# Side-chain swaps in an antibody against a Clostridium ATP-cone domain

Let us begin with a tyrosine. It sits on a helix of our target, an ATP-cone domain-containing protein from Clostridium, and the heavy-chain loops of our antibody Fv gather around it. Everything we discuss is computed rather than measured, from the structures to each verdict on binding.

Here is the target: MNIIKKDGRIEEFKIEKLSTSLSNAASDLNFTLNKSYINIIAKDVEETLKSIRKDNGKTSSYEVIGVVIDTLKNEKFSDVLRAYVKYRK

And here is the starting antibody: VH: QVQLVQSGAEVKKPGASVKVSCKASGYDFTKFVIHWVRQAPGQGLEWMGYIYPARGRTSYHQNFKDRVTMTRDTSISTAYMELSRLRSDDTAVYYCARDILLPREDDNQEIWGQGTTVTVSS VL: DIVMSQSPSSLSASVGDRVTITCKSSQSLYDSPQNVNDLAWYQQKPGKSPKLLIYWGNKLESGVPDRFSGSGSGTDFTLTISSLQPEDFATYYCQQEESGFTFGQGTKLEIK

Modelled complex:
């Protein structure tokens, strides 16, 4: 799965980068998210992106952010959702 | 009170399956990861896997991946662990445990079930 | 899998003693974004479920006496009981939470 950046560069989607982004968002609001929950969220996002784009498709940073928000909402992570939205990027 | 209540002791023959239940009460069952951990007689703790009840996502330890299935029924706030093709060395106490949820609020602490003894013998 | 090694496997001590138990992981447990270590310490008394004492390397769980403390970072961790009490007779386990949730082999603490 590849991500098309705003400047046209193509990067590989890496679940570790998503996990770091979630950890940073939590840290910005002075709470720590257990790794089990980070991993659950990140895996569900990865699966959703693969389902939308079908096998090694390309996505955008905007679509990735939208899928993260939707996953957090659907899995009832209200505090994490609030942190992620404020974190931006 | 927040608690996890497990099903009763089981005696099984080699080759059979066992399904242990873990009924949650006193909290939103869908918000917390449930771990399964076992302990053979006189031995240490062995992590088997977890389930996140909201969507049923599981993660299994490599040693159990081919034999374990973790499920849940959110309508009765109950998690299940099923272990198939039982061997005598599967004799153990099986625990469910609720993971910590953050940020910390009332009743977000880690909670353990009382354990379910499974005995596998010929 | 991350391998967790505890030492010692058992020890005896007297009430009032300072006790230390160590745990080494085969990989770093440091979570740089959140500045915590994905390491927990558990106490288990015979016939009872395990009880969480310390999470994220050094955070004391609610209701746990402050004579218990966790220290260390990366791959080397220590559980300390500053003044041993009779009720501290138990087996102690470390657990990594970085990748999977594997336990150390345990340390049995006997009190004279």
């Amino acid at each position: 799965m590849n991500i098309i950046k705003k400047d046209g560069r193509i990067e590989e989607f890496k679940i570790e980068k998503l996990s770091t982004s979630l950890s940073n968002a939590a840290s910005d609001l002075n709470f720590t998210l257990n790794k089990s929950y980070i991993n659950i969220i990140a895996k569900d996002v990865e699966e959703t992106l693969k389902s939308i784009r079908k096998d090694n498709g390309k996505t955008s940073s905007y679509e990735v952010i939208g899928v993260v928000i939707d996953t957090l909402k659907n899995e009832k992570f209200s505090d994490v959702l609030r942190a992620y939205v404020k974190y931006r990027k | 009170q927040v608690q996890l209540v497990q099903s009763g002791a089981e005696v099984k023959k080699p080759g059979a399956s066992v399904k242990v239940s873990c009924k949650a009460s006193g909290y939103d069952f869908t918000k917390f990861v449930i771990h399964w951990v076992r302990q053979a007689p006189g031995q240490g703790l062995e992590w088997m896997g977890y389930i996140y009840p909201a969507r049923g996502r599981t993660s299994y330890h490599q040693n159990f991946k081919d034999r374990v299935t973790m499920t849940r029924d959110t309508s009765i706030s109950t998690a299940y662990m099923e272990l198939s093709r039982l061997r005598s060395d599967d004799t153990a106490v099986y625990y469910c445990a609720r993971d910590i949820l953050l940020p910390r609020e009332d009743d977000n602490q880690e909670i353990w079930g009382q354990g379910t003894t499974v005995t596998v013998s010929s | 899998d991350i391998v967790m090694s505890q030492s010692p496997s058992s020890l005896s001590a007297s009430v009032g003693d300072r006790v230390t138990i160590t745990c080494k992981s085969s990989q770093s447990l440091y979570d740089s974004p959140q500045n915590v270590n994905d390491l927990a310490w558990y106490q288990q008394k015979p016939g009872k479920s395990p009880k969480l004492l310390i999470y994220w390397g050094n955070k004391l769980e609610s209701g746990v006496p402050d004579r218990f403390s966790g220290s260390g970072s990366g791959t080397d961790f220590t559980l300390t009981i500053s003044s041993l009490q009779p009720e501290d007779f138990a087996t102690y386990y470390c657990q990594q939470e970085e990748s999977g949730f594997t336990f150390g082999q345990g340390t049995k603490l006997e009190i004279k």

We number sequentially along each chain, without an antibody numbering scheme, so our tyrosine is target Y37. Just before it come N34, K35 and S36, and farther along its helix lie I40, D44 and E47. Another stretch of the target supplies E75, K76, F77 and D79.

At each step we make one or two swaps in the parent, meaning the best design so far, and compare the result with it.

## Step 1: heavy-chain P103F + light-chain S32P

Heavy-chain P103, in CDR-H3, rests against target F31 and D79, while light-chain S32, in CDR-L1, has no lasting contact. Once they become phenylalanine and proline, the predicted interaction is undermined, and we keep the parent.

The variant cannot be placed reliably on the target. Removing one proline and adding another could reshape either loop.

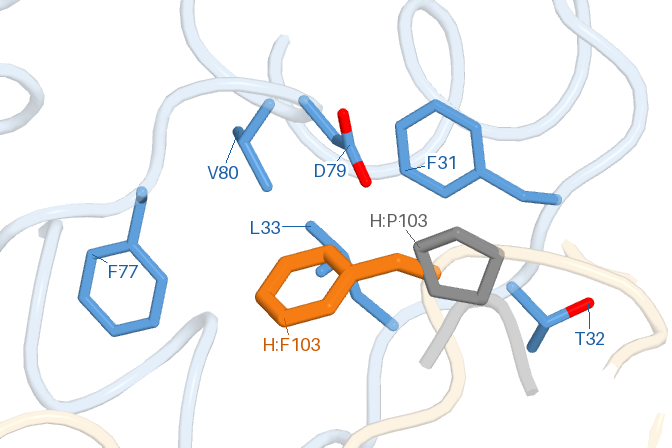
Heavy-chain P103F near target F31 and D79, with the old side chain gray, the new one orange and target residues blue. These views use one predicted model apiece and draw its polar contacts as dashes; the text counts only contacts that most of the models share.

## Step 2: heavy-chain R57Y + light-chain Q34N

Heavy-chain R57, in CDR-H2, lies along target I40 and K43 and forms salt bridges with D44 and E47. Light-chain Q34, in CDR-L1, touches target S23 and T32 and hydrogen-bonds to the L33 backbone. Probably, these swaps leave the modelled antibody binding far less tightly.

No trustworthy pose emerges. Tyrosine gives up a charge and asparagine gives up reach, so either could contribute.

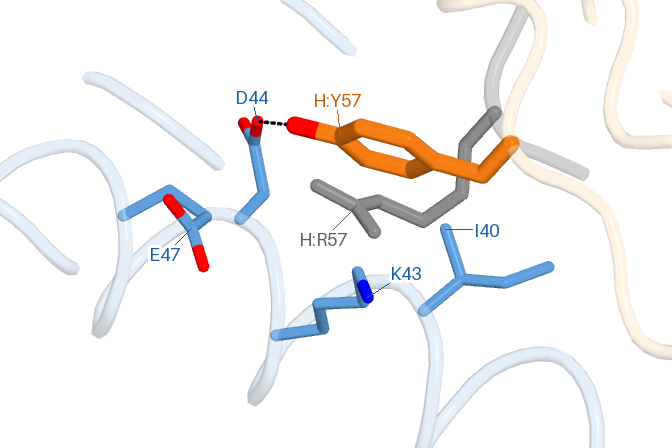
Heavy-chain R57Y beside target I40, K43, D44 and E47.

## Step 3: light-chain E97L + E98D

Now to CDR-L3, where light-chain E97 grazes target N34 and K35, and light-chain E98 forms a salt bridge with that lysine. This pair of swaps, compared with the parent, is predicted to enhance affinity, so we carry both forward.

The aspartate keeps the bridge, the leucine only brushes target K35, and light-chain W56 gains a hydrogen bond to target N34. Thinning out neighbouring acids may settle the loop, but we cannot credit either swap alone.

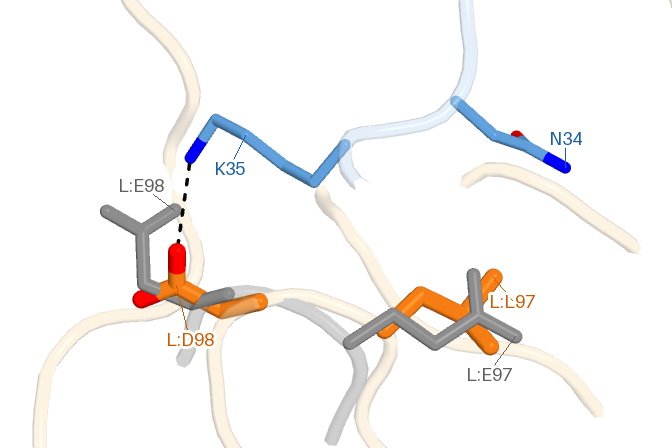
Light-chain E97L + E98D with target N34 and K35.

## Step 4: light-chain D38Y

In our new parent, light-chain D38 of CDR-L1 also forms a salt bridge with target K35. Once it becomes tyrosine, the computed interaction is about the same, and the parent stays.

The tyrosine lies against target N34 and K35 and hydrogen-bonds to the L33 backbone, which plausibly makes up for the lost charge pair.

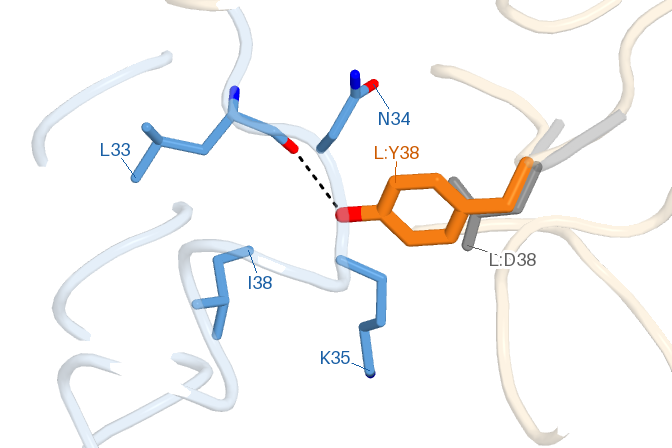
Light-chain D38Y with target L33, N34 and K35.

## Step 5: heavy-chain R57Q

Here glutamine replaces the arginine that pairs with target D44 and E47. Probably, this leaves the antibody binding less tightly in the prediction.

Glutamine still touches target I40 and hydrogen-bonds to D44 and E75, but the salt bridges are gone. Neutral hydrogen bonds seem a poor substitute on such an acidic patch.

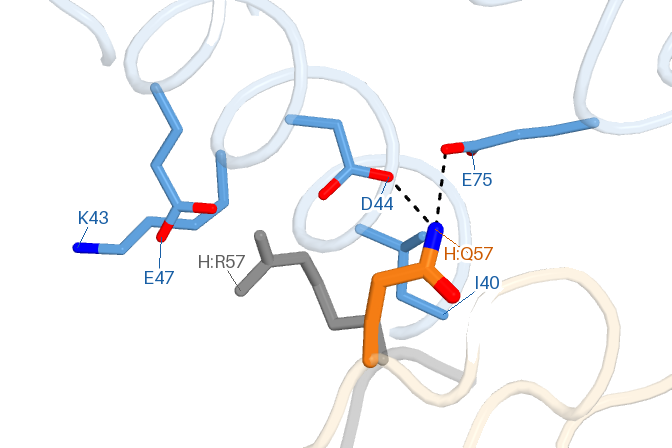
Heavy-chain R57Q among target I40, D44, E47 and E75.

## Step 6: heavy-chain D99Q

Heavy-chain D99, in CDR-H3, hydrogen-bonds to target N34 and S36 and sits against Y37. Glutamine here, compared with the parent, is predicted to reduce affinity sharply.

The amide bonds to target Y37 instead, and heavy-chain V33 loses its backbone hydrogen bond to that tyrosine. We can infer that a carboxylate, a strong hydrogen-bond acceptor, suits target N34 and S36 better.

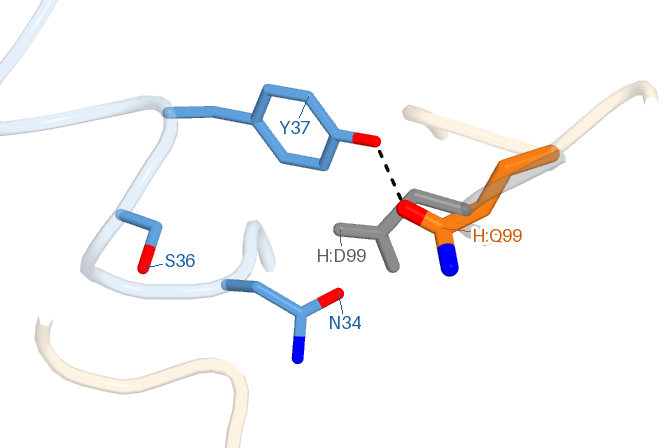
Heavy-chain D99Q with target N34, S36 and Y37.

## Step 7: heavy-chain D99R

Take the same aspartate, with its bonds to target N34 and S36, and make it arginine. Once we do, the predicted interaction is severely undermined.

We have no dependable structure to inspect, but a long, positive side chain is presumably ill suited to a place where a small acid accepts hydrogen bonds.

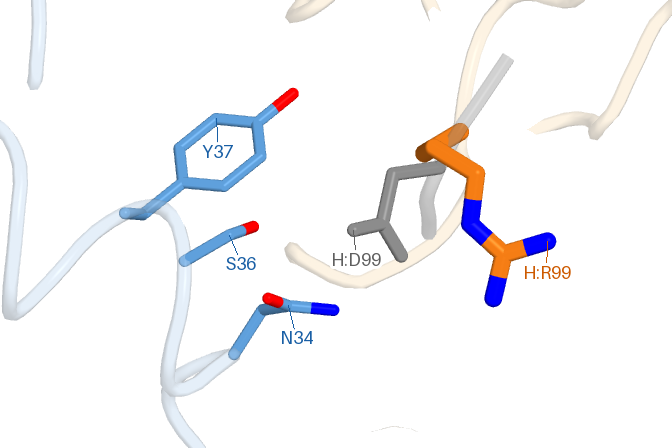
Heavy-chain D99R near target N34, S36 and Y37.

## Step 8: heavy-chain D99T + I100E

Now that aspartate becomes threonine, while heavy-chain I100, whose backbone hydrogen-bonds to target Y37, becomes glutamate. Probably, the pair leaves the modelled antibody binding less tightly.

Threonine bonds to target Y37 in place of N34 and S36, and the glutamate finds no steady partner. An acid next door apparently cannot do the same job, though the effects of the two swaps are entangled.

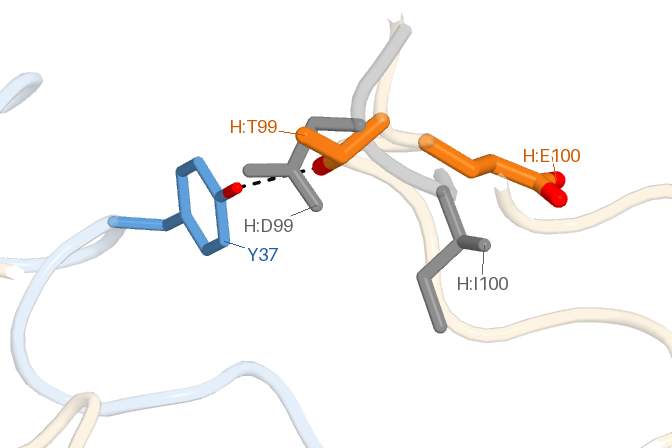
Heavy-chain D99T + I100E at target Y37, with the old binder laid onto the new pose.

## Step 9: light-chain Q34K

Recall that light-chain Q34 meets target S23, T32 and the L33 backbone. Lysine in its place, compared with the parent, is predicted to reduce affinity.

It keeps the backbone bond and the contact with target T32 but lets go of S23. Glutamine's neutral amide may fit this edge of the site more closely.

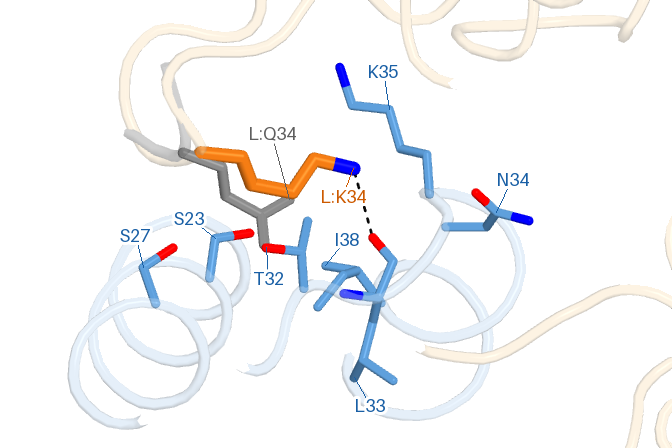
Light-chain Q34K with target S23, T32 and L33.

## Step 10: heavy-chain R57K + light-chain D98L

Both old residues form salt bridges, heavy-chain R57 with target D44 and E47, and light-chain D98 with target K35. Once these swaps are made, the computed interaction is weakened.

Lysine keeps the arginine's bridges but loses its packing against target I40 and K43. Leucine leans on target K35, which now pairs with light-chain D31. The cost could lie in the lost packing, the lost acid or both.

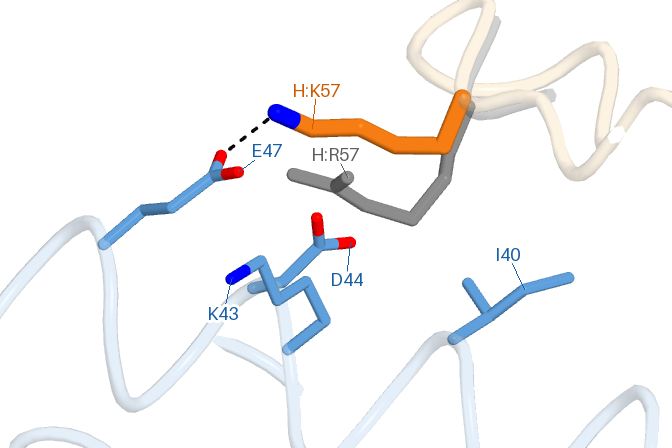
Heavy-chain R57K beside target I40, K43, D44 and E47.

## Step 11: heavy-chain D99E

We return to the aspartate that bonds to target N34 and S36, and lengthen it by one carbon. Probably, this leaves the antibody binding more tightly in the prediction, and the variant becomes our parent.

Glutamate preserves those bonds and the contact with target Y37, and adds packing against N34. Elsewhere, heavy-chain K31 reaches target K76, and heavy-chain R104 pairs with target D79. The likely advantage is the same charge with a little more reach.

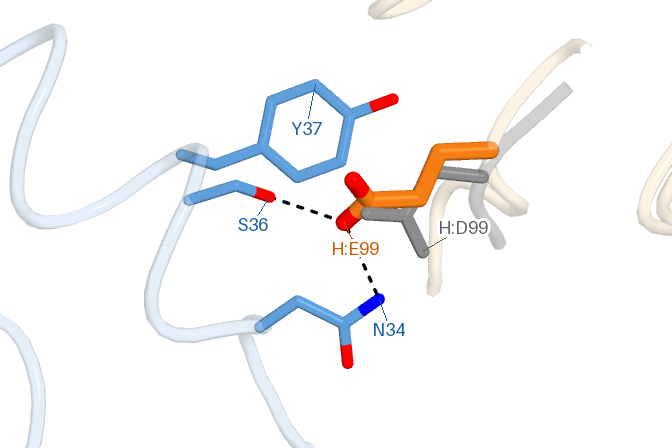
Heavy-chain D99E with target N34, S36 and Y37.

## Step 12: heavy-chain V33T + light-chain D31A

Heavy-chain V33, in CDR-H1, holds target Y37 through packing and a backbone hydrogen bond, while light-chain D31 only skims target K35. The two swaps, compared with the parent, are predicted to reduce affinity.

Threonine keeps the valine's contacts and alanine makes no steady ones, but heavy-chain T30 and K31 lose target K76. A small shift in CDR-H1 might be responsible, although neither swap is tested alone.

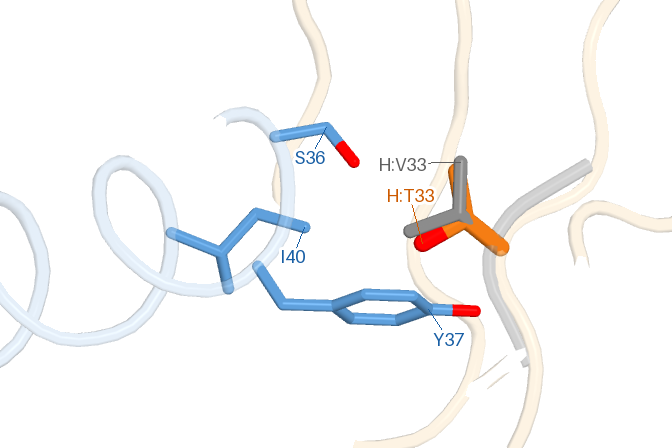
Heavy-chain V33T near target S36, Y37 and I40.

## Step 13: heavy-chain R57Y

This time tyrosine comes by itself, replacing the arginine that spans target I40, K43, D44 and E47. Once it is in, the predicted interaction is undermined.

The tyrosine touches target K43 and hydrogen-bonds to D44, but the salt bridges and the I40 contact disappear. As with glutamine, the missing positive charge is a likely cause.

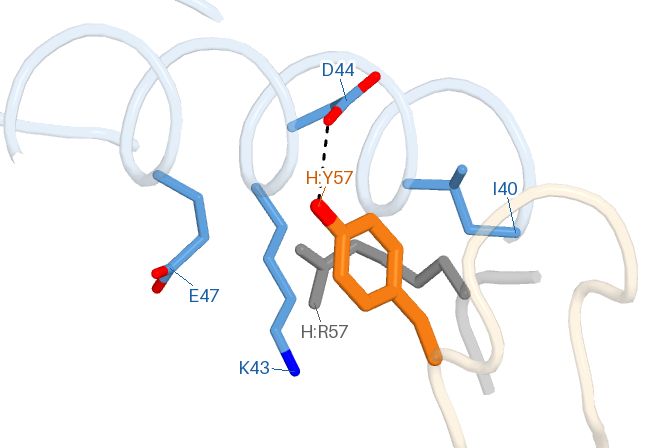
Heavy-chain R57Y with target I40, K43, D44 and E47.

## Step 14: heavy-chain L101R

Heavy-chain L101, in CDR-H3, rests on target Y37. Probably, arginine here leaves the modelled antibody binding more tightly, and we carry it forward.

Arginine lies against target Y37 and F77, hydrogen-bonds to the K76 backbone, and takes over the salt bridge to target D79 from heavy-chain R104. Leucine may be an imperfect match for this partly polar spot, though new contacts alone do not establish the cause of a gain.

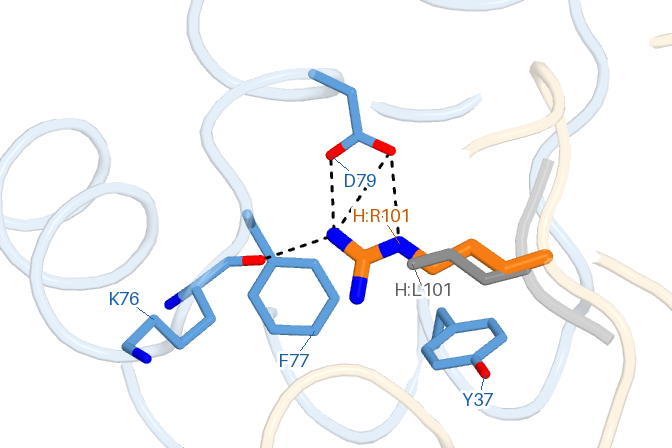
Heavy-chain L101R among target Y37, K76, F77 and D79.

## Step 15: heavy-chain Y52L + A54G

In CDR-H2, heavy-chain Y52 nestles among target Y37, I40, E75 and F77 and hydrogen-bonds to the E75 backbone. Heavy-chain A54 also touches target E75. These swaps, compared with the parent, are predicted to reduce affinity greatly.

Leucine retains only the packing against target I40 and E75, and glycine hardly reaches E75. Losing the aromatic ring and its hydroxyl is a plausible cause, though glycine may also loosen the loop.

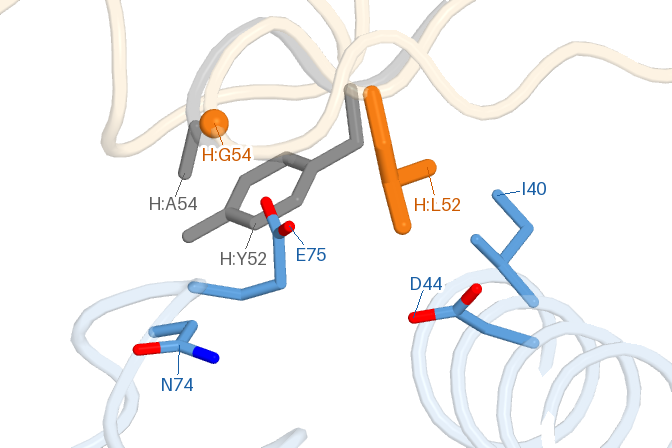
Heavy-chain Y52L + A54G near target I40 and E75, with the old binder laid onto the new pose.

## Step 16: heavy-chain E99T

Heavy-chain E99 bonds to target N34 and S36 and presses against Y37. Once threonine replaces it, the computed interaction is much weaker.

Only the packing against target Y37 survives at this position. Threonine, short and uncharged, seems unable to stand in for the carboxylate.

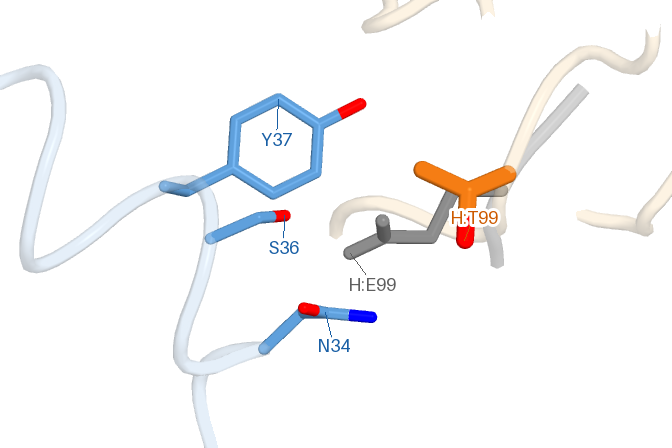
Heavy-chain E99T with target N34, S36 and Y37.

## Step 17: heavy-chain R101A

Now we trim heavy-chain R101, which contacts target Y37, K76, F77 and D79, down to alanine. Probably, this leaves the modelled antibody binding about as tightly, so the parent stays.

Alanine scarcely meets target Y37, while heavy-chain L102 now settles against that ring. The contacts do not readily explain the tie. Perhaps the neighbour compensates, or perhaps the earlier gain owes more to removing leucine than to adding arginine.

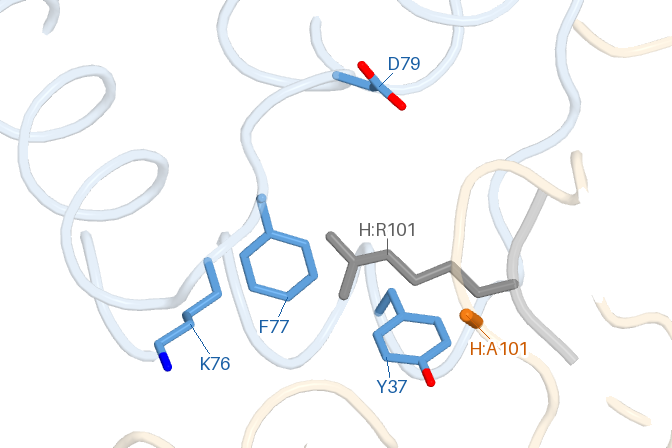
Heavy-chain R101A among target Y37, K76, F77 and D79.

## Step 18: heavy-chain D28Q + Y52M

Heavy-chain D28, in CDR-H1, forms a salt bridge with target K76, and heavy-chain Y52 sits among target Y37, I40, E75 and F77. This pair of swaps, compared with the parent, is predicted to reduce affinity steeply.

Glutamine has no stable contact, and methionine, like leucine before it, misses target Y37 and F77. That again suggests the ring matters, but the lost salt bridge may share the blame.

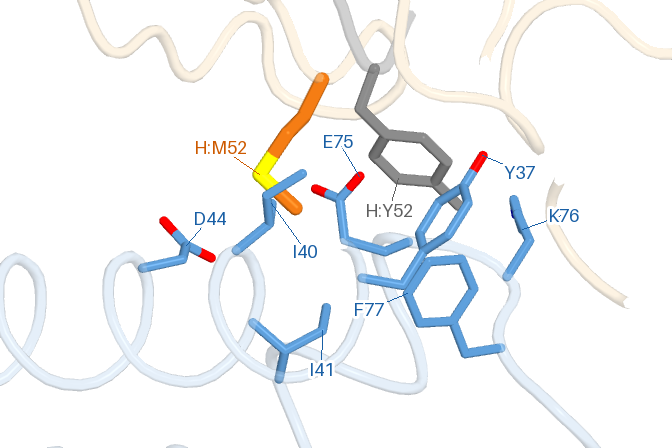
Heavy-chain Y52M with target Y37, I40, E75 and F77.

## What this target wants

Our best design comes from step 14 and carries light-chain E97L + E98D with heavy-chain D99E + L101R. Its predicted binding is far better than that of the start, and its modelled interface is moderately confident.

Here is its sequence: VH: QVQLVQSGAEVKKPGASVKVSCKASGYDFTKFVIHWVRQAPGQGLEWMGYIYPARGRTSYHQNFKDRVTMTRDTSISTAYMELSRLRSDDTAVYYCAREIRLPREDDNQEIWGQGTTVTVSS VL: DIVMSQSPSSLSASVGDRVTITCKSSQSLYDSPQNVNDLAWYQQKPGKSPKLLIYWGNKLESGVPDRFSGSGSGTDFTLTISSLQPEDFATYYCQQLDSGFTFGQGTKLEIK

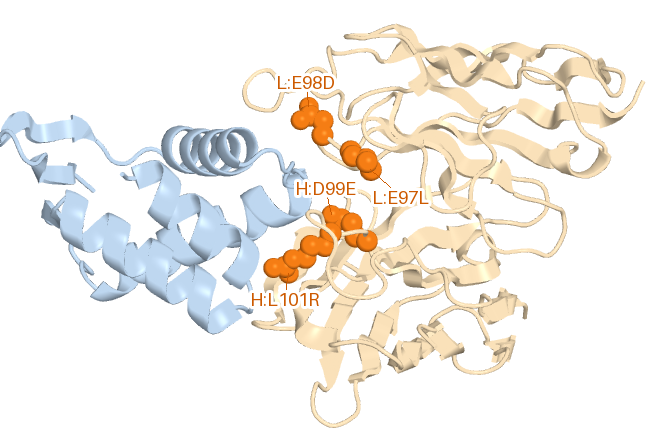
The whole final complex, with the target pale blue, the binder pale orange and side chains that differ from the start as orange spheres.

So what do the predictions favor? At the centre, they favor an acid at heavy-chain 99 to accept hydrogen bonds from target N34 and S36, with glutamate ahead of aspartate. Along the helix, they favor arginine at heavy-chain 57, which both pairs with target D44 and E47 and covers I40 and K43. They also appear to favor tyrosine at heavy-chain 52, against target Y37 and F77, although that evidence comes only from paired swaps.

On the other side of the interface, they prefer glutamine to lysine at light-chain 34, and favor light-chain L97 and D98 together beside target K35. There is some freedom at light-chain 38, where tyrosine roughly matches aspartate, and at heavy-chain 101, where alanine roughly matches arginine.

The swaps to avoid, by these predictions, are glutamine, threonine or arginine at heavy-chain 99, glutamine or tyrosine at heavy-chain 57, and probably any that remove the ring at heavy-chain 52.